Designing a nanobody against a cis-CaaD-like tautomerase domain

How does a binder grip a helical surface where oily and charged side chains lie side by side? This site, on a tautomerase cis-CaaD-like domain-containing protein from the Terrabacteria group, mixes aromatic and aliphatic groups with acids and an arginine. Covering the first kind sheds water favorably, while covering the second is costly unless polar partners are supplied.

Target sequence: MPLYTCITQEGTLSTEQRAFIATEITRIHTTYTGAPASFVRVIFETVAPESIFASGRPAVNAFILGIIRAGRSTEVRAQLQNDLWTMYKNVTGLTDEQLFLAVIEVPASNAMELGAILPEPGHEADWFTSHGLTNQ

Starting nanobody: QVQLVESGGGLVQAGGSLRLSCAASGSDISTYAMGWYRQAPGKQRELVAAISSSGLTNYADSVKGRFTLSRDNAKNTVYLQMNSLKPEDTAVYYCNVLDKKGYWGQGTQVTVSS

Predicted structure:
Amino acid sequence: MPLYTCITQEGTLSTEQRAFIATEITRIHTTYTGAPASFVRVIFETVAPESIFASGRPAVNAFILGIIRAGRSTEVRAQLQNDLWTMYKNVTGLTDEQLFLAVIEVPASNAMELGAILPEPGHEADWFTSHGLTNQ
Amino acid sequence: QVQLVESGGGLVQAGGSLRLSCAASGSDISTYAMGWYRQAPGKQRELVAAISSSGLTNYADSVKGRFTLSRDNAKNTVYLQMNSLKPEDTAVYYCNVLDKKGYWGQGTQVTVSS
């Protein structure tokens, strides 16, 4: 964890765009949170073109939903969200009206990596050592 | 604060080539995704090519196969090699950091004559 889910209509993202976006999500997340890049997962999901509505009307929209560990400041979360928003718009050409981004915090104790309950943010090095693991 | 200076534009005949440079100072750009944008008269600025910190690239469909974006982190510079230029590529070209709202410099003019 974190997990970022990018939801789009079929055919709106190329293979190259998905790879670029996933790399940039990973960089932006680790920059602001200090989390190991090995914890960052990005999934791309598609829906049928007719499955998205905005203001009660069919629309072209994209969604970025991030699940992250709790314990970071409002400022860190704002910086993370702003950079993700700007990056995604620049890669896709979407407008502000066509994008939704939300970050959902969960307690680290409610998530697992490598078979172990996650540490609080900032305690990853000790967690790797105590579990006999190596951060890649 | 990073400062970016675009260069390498000019007048070229259709089918010709140009190489644009974006020299950065004031900050190390090796950890950032960088983009080249263009703006034709009366049109919106559009992203043409982007390169991640790890060297992954993304291109607008209109330039794919003709333009190549690269970075030289030792020189703190990104390059846009433009081949097989068309009149519709005529625009002012700008570089910027991809994931930040940026301040646009003067850019470099590319004019492709038929």
């Amino acid at each position: 964890m974190p997990l970022y889910t990018c939801i789009t209509q079929e055919g709106t993202l190329s293979t190259e765009q998905r790879a670029f976006i996933a790399t940039e999500i990973t960089r932006i997340h680790t920059t602001y949170t200090g989390a190991p890049a090995s914890f960052v997962r990005v999934i791309f999901e598609t829906v049928a073109p007719e499955s998205i509505f905005a203001s009660g009307r069919p629309a072209v929209n994209a969604f970025i939903l991030g699940i992250i560990r709790a314990g970071r400041s409002t400022e860190v979360r704002a910086q993370l969200q702003n950079d993700l928003w700007t990056m995604y718009k620049n890669v896709t050409g979407l407008t502000d009206e066509q994008l939704f981004l939300a970050v959902i915090e969960v307690p680290a104790s409610n998530a697992m990596e490598l078979g172990a309950i996650l540490p609080e943010p900032g305690h990853e090095a000790d967690w790797f050592t105590s579990h006999g693991l190596t951060n890649q | 604060q990073v400062q970016l200076v675009e260069s390498g534009g000019g007048l070229v005949q259709a089918g010709g080539s140009l190489r644009l440079s974006c020299a950065a100072s004031g900050s190390d750009i090796s950890t950032y995704a960088m983009g080249w944008y263009r703006q034709a008269p009366g049109k919106q600025r559009e992203l043409v090519a982007a390169i991640s910190s790890s060297g992954l690239t993304n291109y607008a469909d209109s330039v794919k196969g003709r333009f190549t974006l690269s970075r030289d982190n030792a020189k703190n510079t990104v390059y846009l090699q433009m081949n097989s230029l068309k009149p519709e590529d005529t625009a002012v070209y700008y570089c910027n950091v991809l994931d930040k709202k940026g301040y646009w410099g003067q850019g470099t003019q590319v004019t492709v004559s038929s």

Nothing here is measured, as structures and binding outcomes are all computed. Numbering runs sequentially along each chain, without an antibody scheme. Each round mutates the baseline, the best design so far, which at first is the starting nanobody.

Round 1. Do A50→Y and S52→M, both in CDR2, reduce binding to the target?

Result: Yes, predicted binding drops sharply. The small A50 and S52 both rest against the target's F20, and the variant has no reliable binding arrangement. Larger side chains may crowd that ring, though neither mutation is tested alone. The baseline stays.

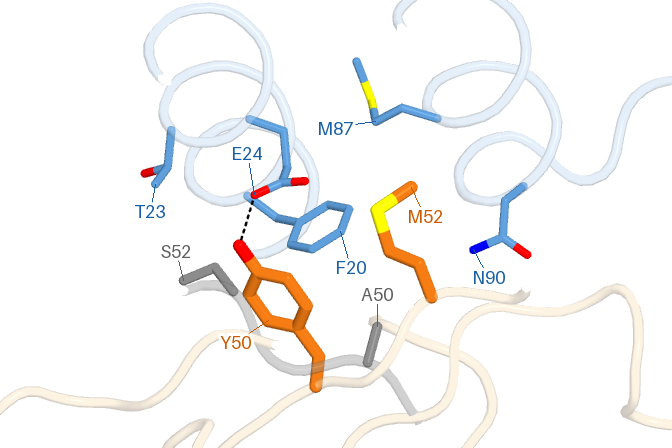
A50→Y and S52→M near target F20, T23 and E24, with old side chains gray, new ones orange and target residues blue. Here and below, any dashes link polar atoms that lie close in one sampled model; only those that persist from model to model count as bonds in the text.

Round 2. True or false: combining T31→H in CDR1, S53→E in CDR2 and D99→Q in CDR3 would outperform the baseline?

Result: False, it is predicted to underperform. H31 keeps the backbone hydrogen bond to target R27, and E53 gains a salt bridge to that arginine. Q99 escapes the repulsion between D99 and target E24 and D83, trading its own R27 salt bridge for hydrogen bonds to R27 and D83. These reasonable-looking contacts do not explain the decline, and the mutations are dropped.

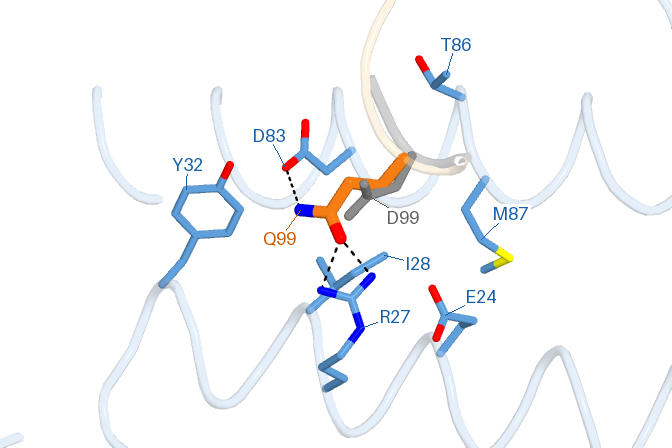
D99→Q among target E24, R27, I28 and D83.

Round 3. Would you expect L98→Y in CDR3 to help this binder engage the target?

Result: No, it should hinder engagement severely. L98 lies against target F20 and N90 and hydrogen bonds to N90 through its backbone. With tyrosine the complex cannot be modelled convincingly, perhaps because a rigid ring is too bulky here. Leucine stays.

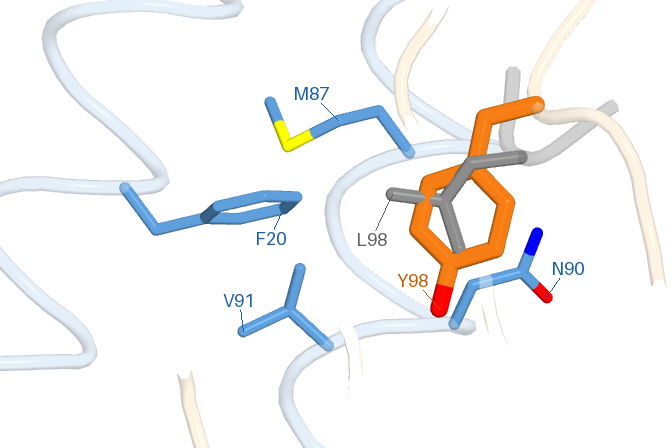
L98→Y beside target F20, M87 and N90.

Round 4. How do Y32→E and A33→E in CDR1, with I51→T in CDR2, look for binding?

Result: Poor; predicted binding deteriorates greatly, with no dependable placement on the target. In the baseline, Y32 and I51 only graze target R27 and F20, respectively, while A33 sits against target E24. Putting an acid beside that acid is a plausible culprit, but the three mutations cannot be separated. None is kept.

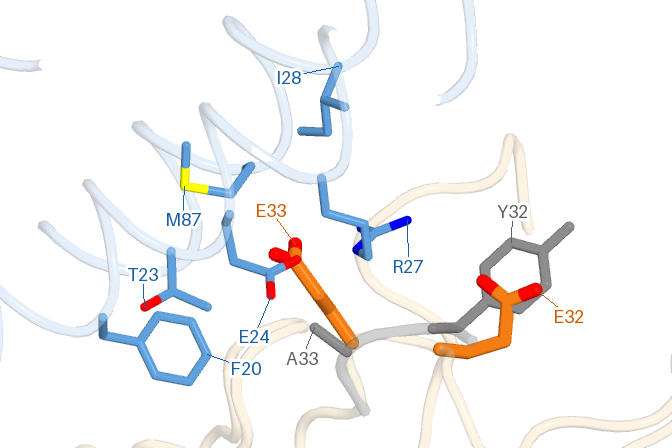
Y32→E and A33→E overlaid on the earlier pose, near target E24 and R27.

Round 5. How is binding affected by L98→T?

Result: Very negatively, in the prediction, and the binder's position becomes uncertain. Threonine is shorter and more polar than leucine and probably cannot replace its packing against target F20 and N90. Together with round 3, this suggests a need for a medium-sized hydrocarbon. The baseline stands.

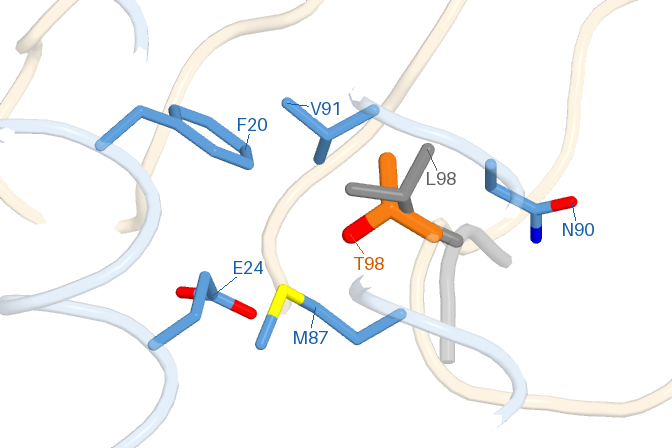
L98→T near target F20, M87 and N90.

Round 6. Compared with the baseline, does the version with S52→A, N58→Q and L98→I bind better?

Result: Yes, predicted binding improves, and all three are carried forward. A52 stays against target F20 without serine's hydroxyl. In CDR2, the longer Q58 keeps F20 and also reaches target E16 and Q17. I98 retains the backbone bond to N90 while its packing shifts to target M87, and the binder's L56 loses touch with F20. A better nonpolar fit is plausible, but the credit belongs to the set.

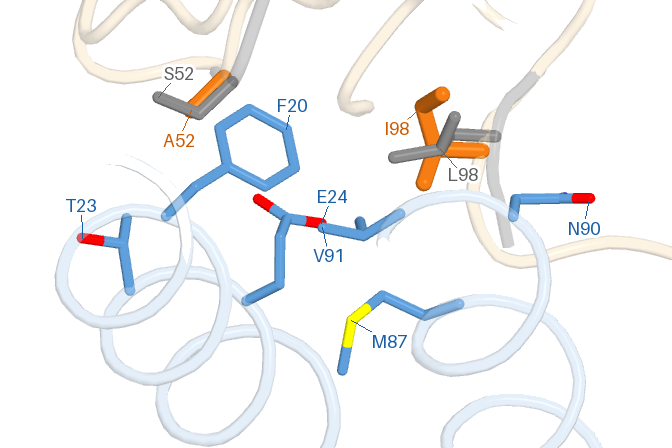
L98→I and S52→A with target F20, M87 and N90.

Round 7. Do T31→S and S53→R reduce binding?

Result: Yes, the modelled loss is large, and no trustworthy pose emerges. T31 hydrogen bonds to target R27 through its backbone, which serine could also do. S53 brushes target E24 and R27, so an arginine there might be repelled by R27, although that effect is not isolated. Both are discarded.

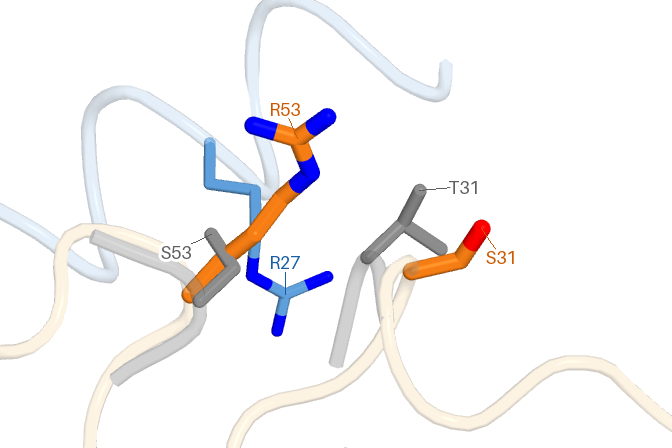
S53→R and T31→S overlaid on the earlier pose beside target R27.

Round 8. True or false: a variant with A33→R, plus V97→H and D99→W in CDR3, would outperform the baseline?

Result: False, it is predicted to fall far behind and cannot be placed with confidence. A33 meets target E24, V97 skims N90, and D99 pairs with R27 while touching I28. Every replacement is larger, so crowding is a likely cause, and tryptophan also forfeits the salt bridge. The baseline remains.

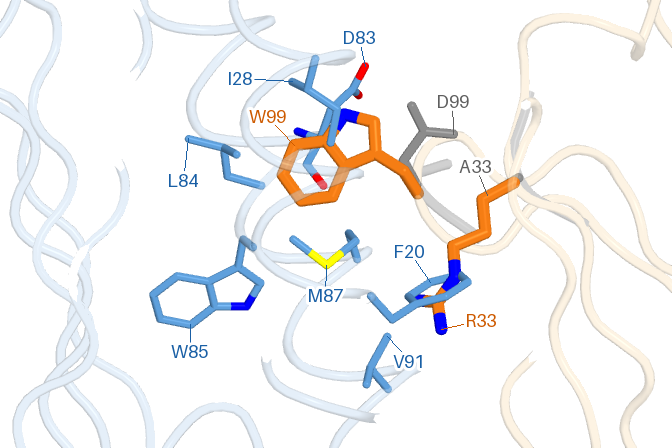
D99→W and A33→R overlaid on the earlier pose, near target F20, I28, D83 and M87.

Round 9. Would you expect A50→T to help the binder engage the target?

Result: No, it should hinder engagement badly; the model finds no credible complex. A50 presents just a methyl group to target F20. Even threonine's modest branch and hydroxyl seem too much, in keeping with the tyrosine of round 1. Alanine stays.

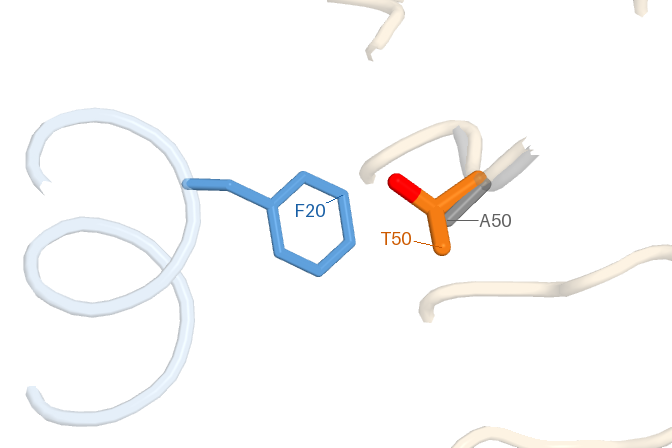
A50→T overlaid on the earlier pose next to target F20.

Round 10. How do A33→E, D99→A and, also in CDR3, K100→F look for binding?

Result: Poor; computed binding deteriorates steeply, and the binder adopts a different pose. In the baseline, K100 hydrogen bonds to target Y32 and forms a salt bridge with D83, while D99 pairs with R27. Now F100 lies on target F20 and V91, and E33 and A99 make backbone hydrogen bonds to E16 and Q17, respectively. Losing the charged anchors while adding an acid near E24 may dislodge the binder. Nothing is carried forward.

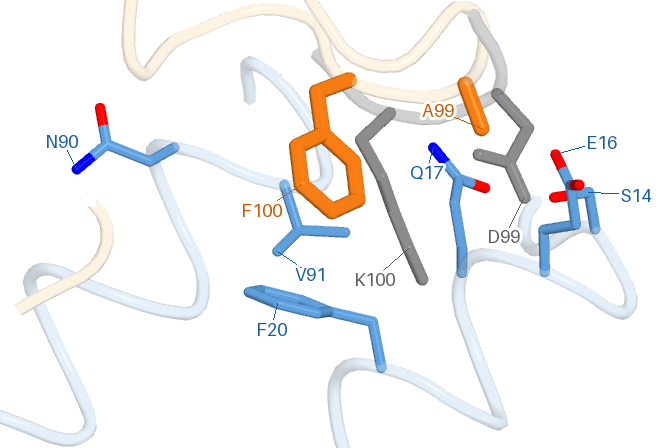
D99→A and K100→F with the old binder overlaid on the new pose, near target Q17, F20 and V91.

Round 11. How is binding affected by Q58→L?

Result: Positively, according to the prediction, and L58 joins the baseline. It touches the same target residues as glutamine: E16, Q17 and F20. Leucine probably suits the aromatic ring and the carbon stems of the two polar residues better, with no amide to strip of water.

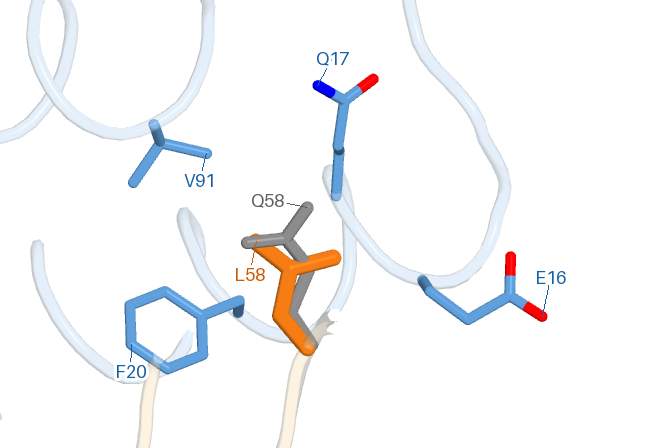
Q58→L against target E16, Q17 and F20.

Round 12. Compared with the baseline, does the A33→L version bind better?

Result: No, predicted binding declines markedly. L33 adds target F20 to its E24 contact, but elsewhere T31 loses its bond to R27, L56 leaves A19 and I98 leaves M87. The extra bulk appears to wedge the surfaces apart, so a local gain costs more across the interface. A33 is retained.

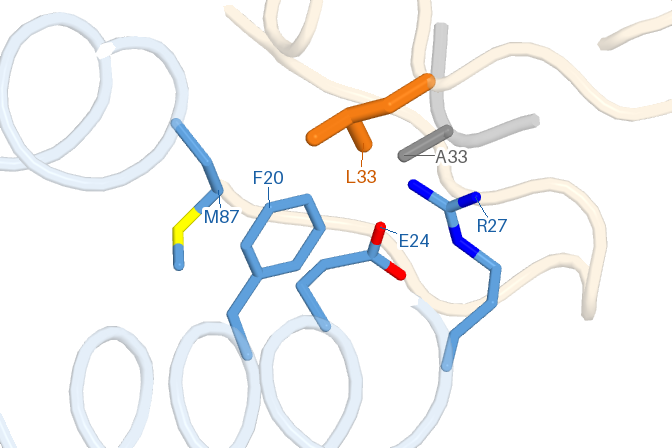
A33→L near target F20, E24 and R27.

Round 13. Do I51→T and L58→E reduce binding?

Result: Yes, strongly, as modelled. T51 is as marginal to target F20 as isoleucine is, E58 still meets E16, Q17 and F20, and the binder's D99 gains contact with M87. The likelier problem is charge, since E58 brings an acid up to the target's E16, but this pair alone cannot show that. Neither is adopted.

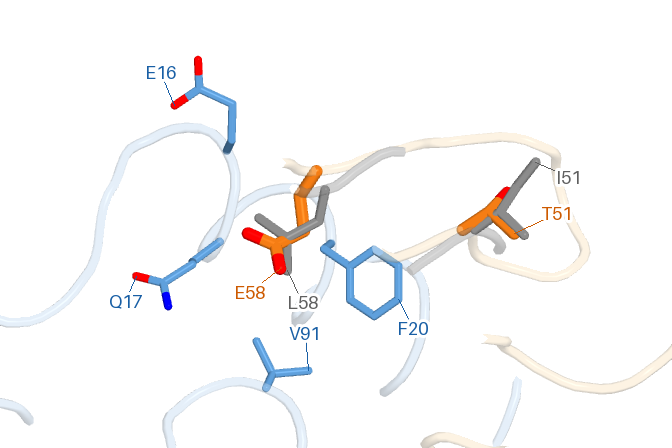
L58→E and I51→T with target E16, Q17 and F20.

Round 14. True or false: A33→R alone would outperform the baseline?

Result: False, it is predicted to underperform by a wide margin, with no settled pose. Arginine might seem a natural partner for target E24, which A33 touches. Yet acidic, oily and basic replacements have all fared badly here, suggesting that space matters more than charge. The baseline holds.

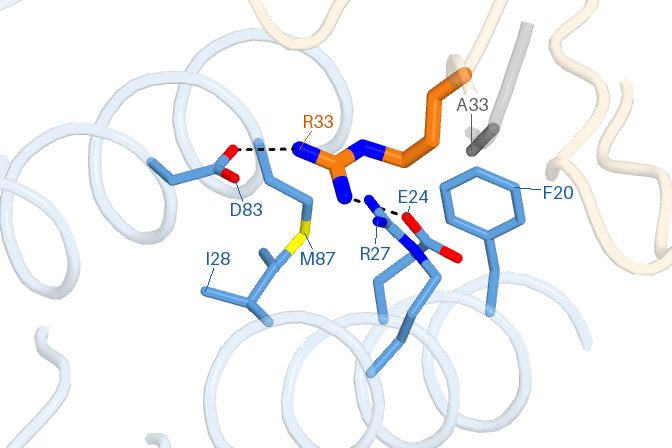
A33→R amid target F20, E24 and R27.

Round 15. Would you expect S53→A and D99→S to help the binder engage the target?

Result: Yes, they should help, and both enter the baseline. A53 gives up a faint contact with target R27. S99 replaces the R27 salt bridge with a hydrogen bond, lies against I28 and D83, and brings no negative charge near E24 and D83. The binder's A33 also gains contact with F20. Relieving repulsion with a small polar group is an attractive explanation, but neither mutation is isolated, and neutral Q99 belonged to a weaker set in round 2.

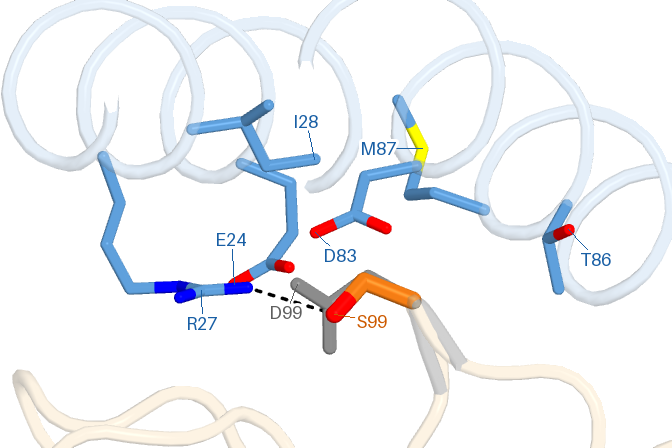
D99→S among target E24, R27, I28 and D83.

Round 16. How do A52→I and I98→Y look for binding?

Result: Poor; predicted binding falls a long way, and no convincing arrangement is found. A52 fits against target F20, while I98 touches M87 and bonds to N90. Both replacements add bulk. Tyrosine at 98 was damaging by itself in round 3, so the share of I52 is unknown. Both are set aside.

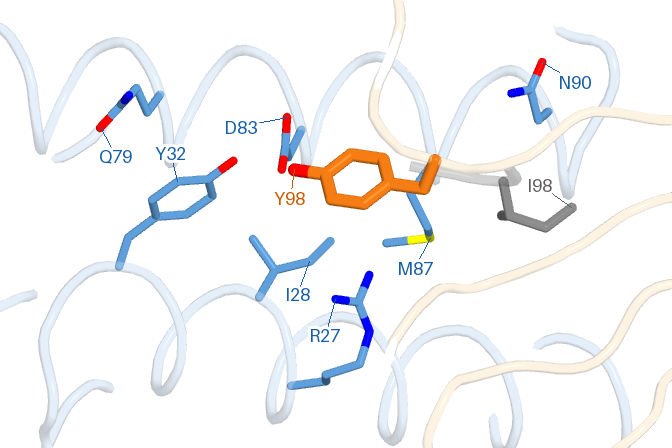
I98→Y overlaid on the earlier pose, near target D83, M87 and N90.

Round 17. How is binding affected by L58→E alone?

Result: Very negatively, by computation. Glutamate keeps leucine's contacts with target E16, Q17 and F20, while the binder's L56 slips off F20. The acid is thus enough for a loss like that of round 13. Since similarly sized glutamine is tolerated, repulsion from E16 and burial of a charge are the probable reasons. L58 stays.

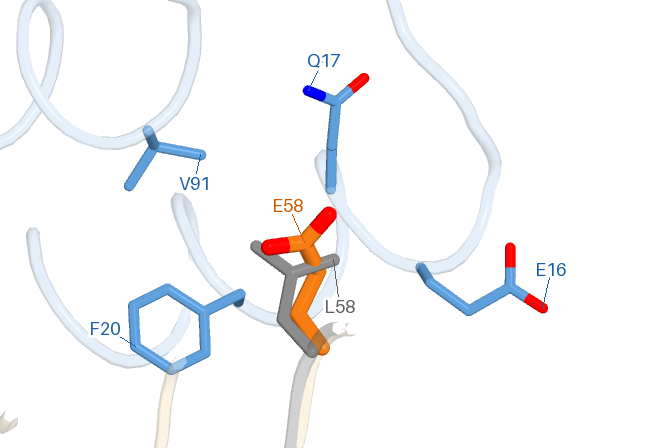
L58→E beside target E16, Q17 and F20.

Round 18. Compared with the baseline, does the version with S54→E in CDR2 bind better?

Result: No, predicted binding is about on a par. Serine and glutamate both only skim target T23, so the added charge presumably remains in water at the rim. The baseline keeps S54.

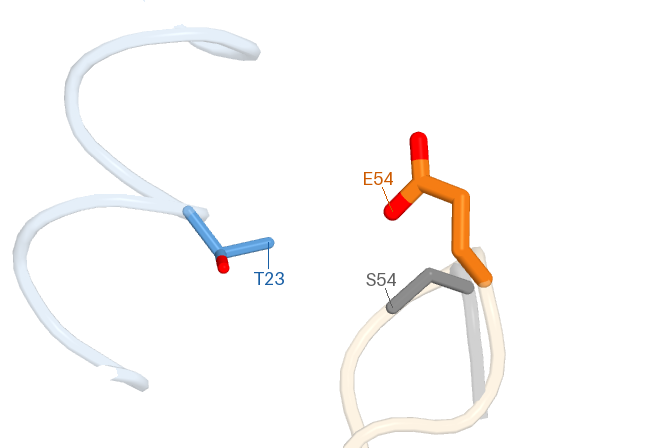
S54→E near target T23.

The best design overall comes from round 15 and carries S52→A, S53→A, N58→L, L98→I and D99→S. Its interface is modelled with confidence, and it is predicted to bind far better than the start.

Final nanobody: QVQLVESGGGLVQAGGSLRLSCAASGSDISTYAMGWYRQAPGKQRELVAAIAASGLTLYADSVKGRFTLSRDNAKNTVYLQMNSLKPEDTAVYYCNVISKKGYWGQGTQVTVSS

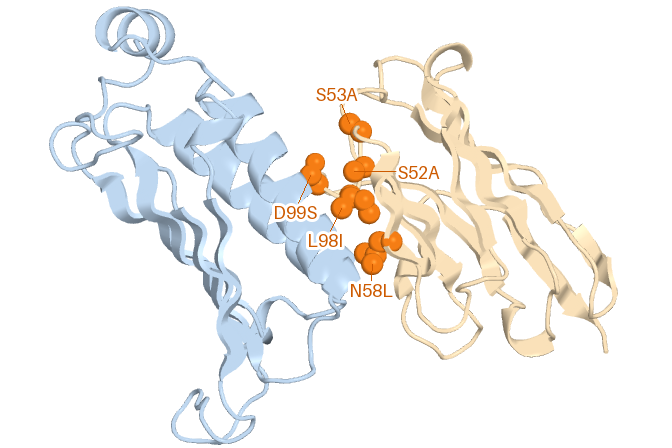
The final complex, with the target pale blue, the binder pale orange and side chains that differ from the start as orange spheres.

What does this target want from a binder? The predictions favor a close, nonpolar cradle for its F20, made of alanines at binder positions 33, 50 and 52 and leucines at 56 and 58. On the neighboring helix, they favor a medium-sized aliphatic residue such as I98 against target M87, with its backbone and the framework's Y37 hydrogen bonding to target N90. The charged patch appears suited to a small, neutral S99 bonding to target R27, and a positive K100 reaching target D83 and Y32, though neither is tested alone.

The predictions disfavor anything larger than alanine at binder positions 33 and 50, tyrosine or threonine at 98, and an acid at 58 beside target E16. Bulk at 52 is also suspect, on evidence from combined mutations only. An added contact or salt bridge is no guarantee of better predicted binding if the side chain does not fit its surroundings.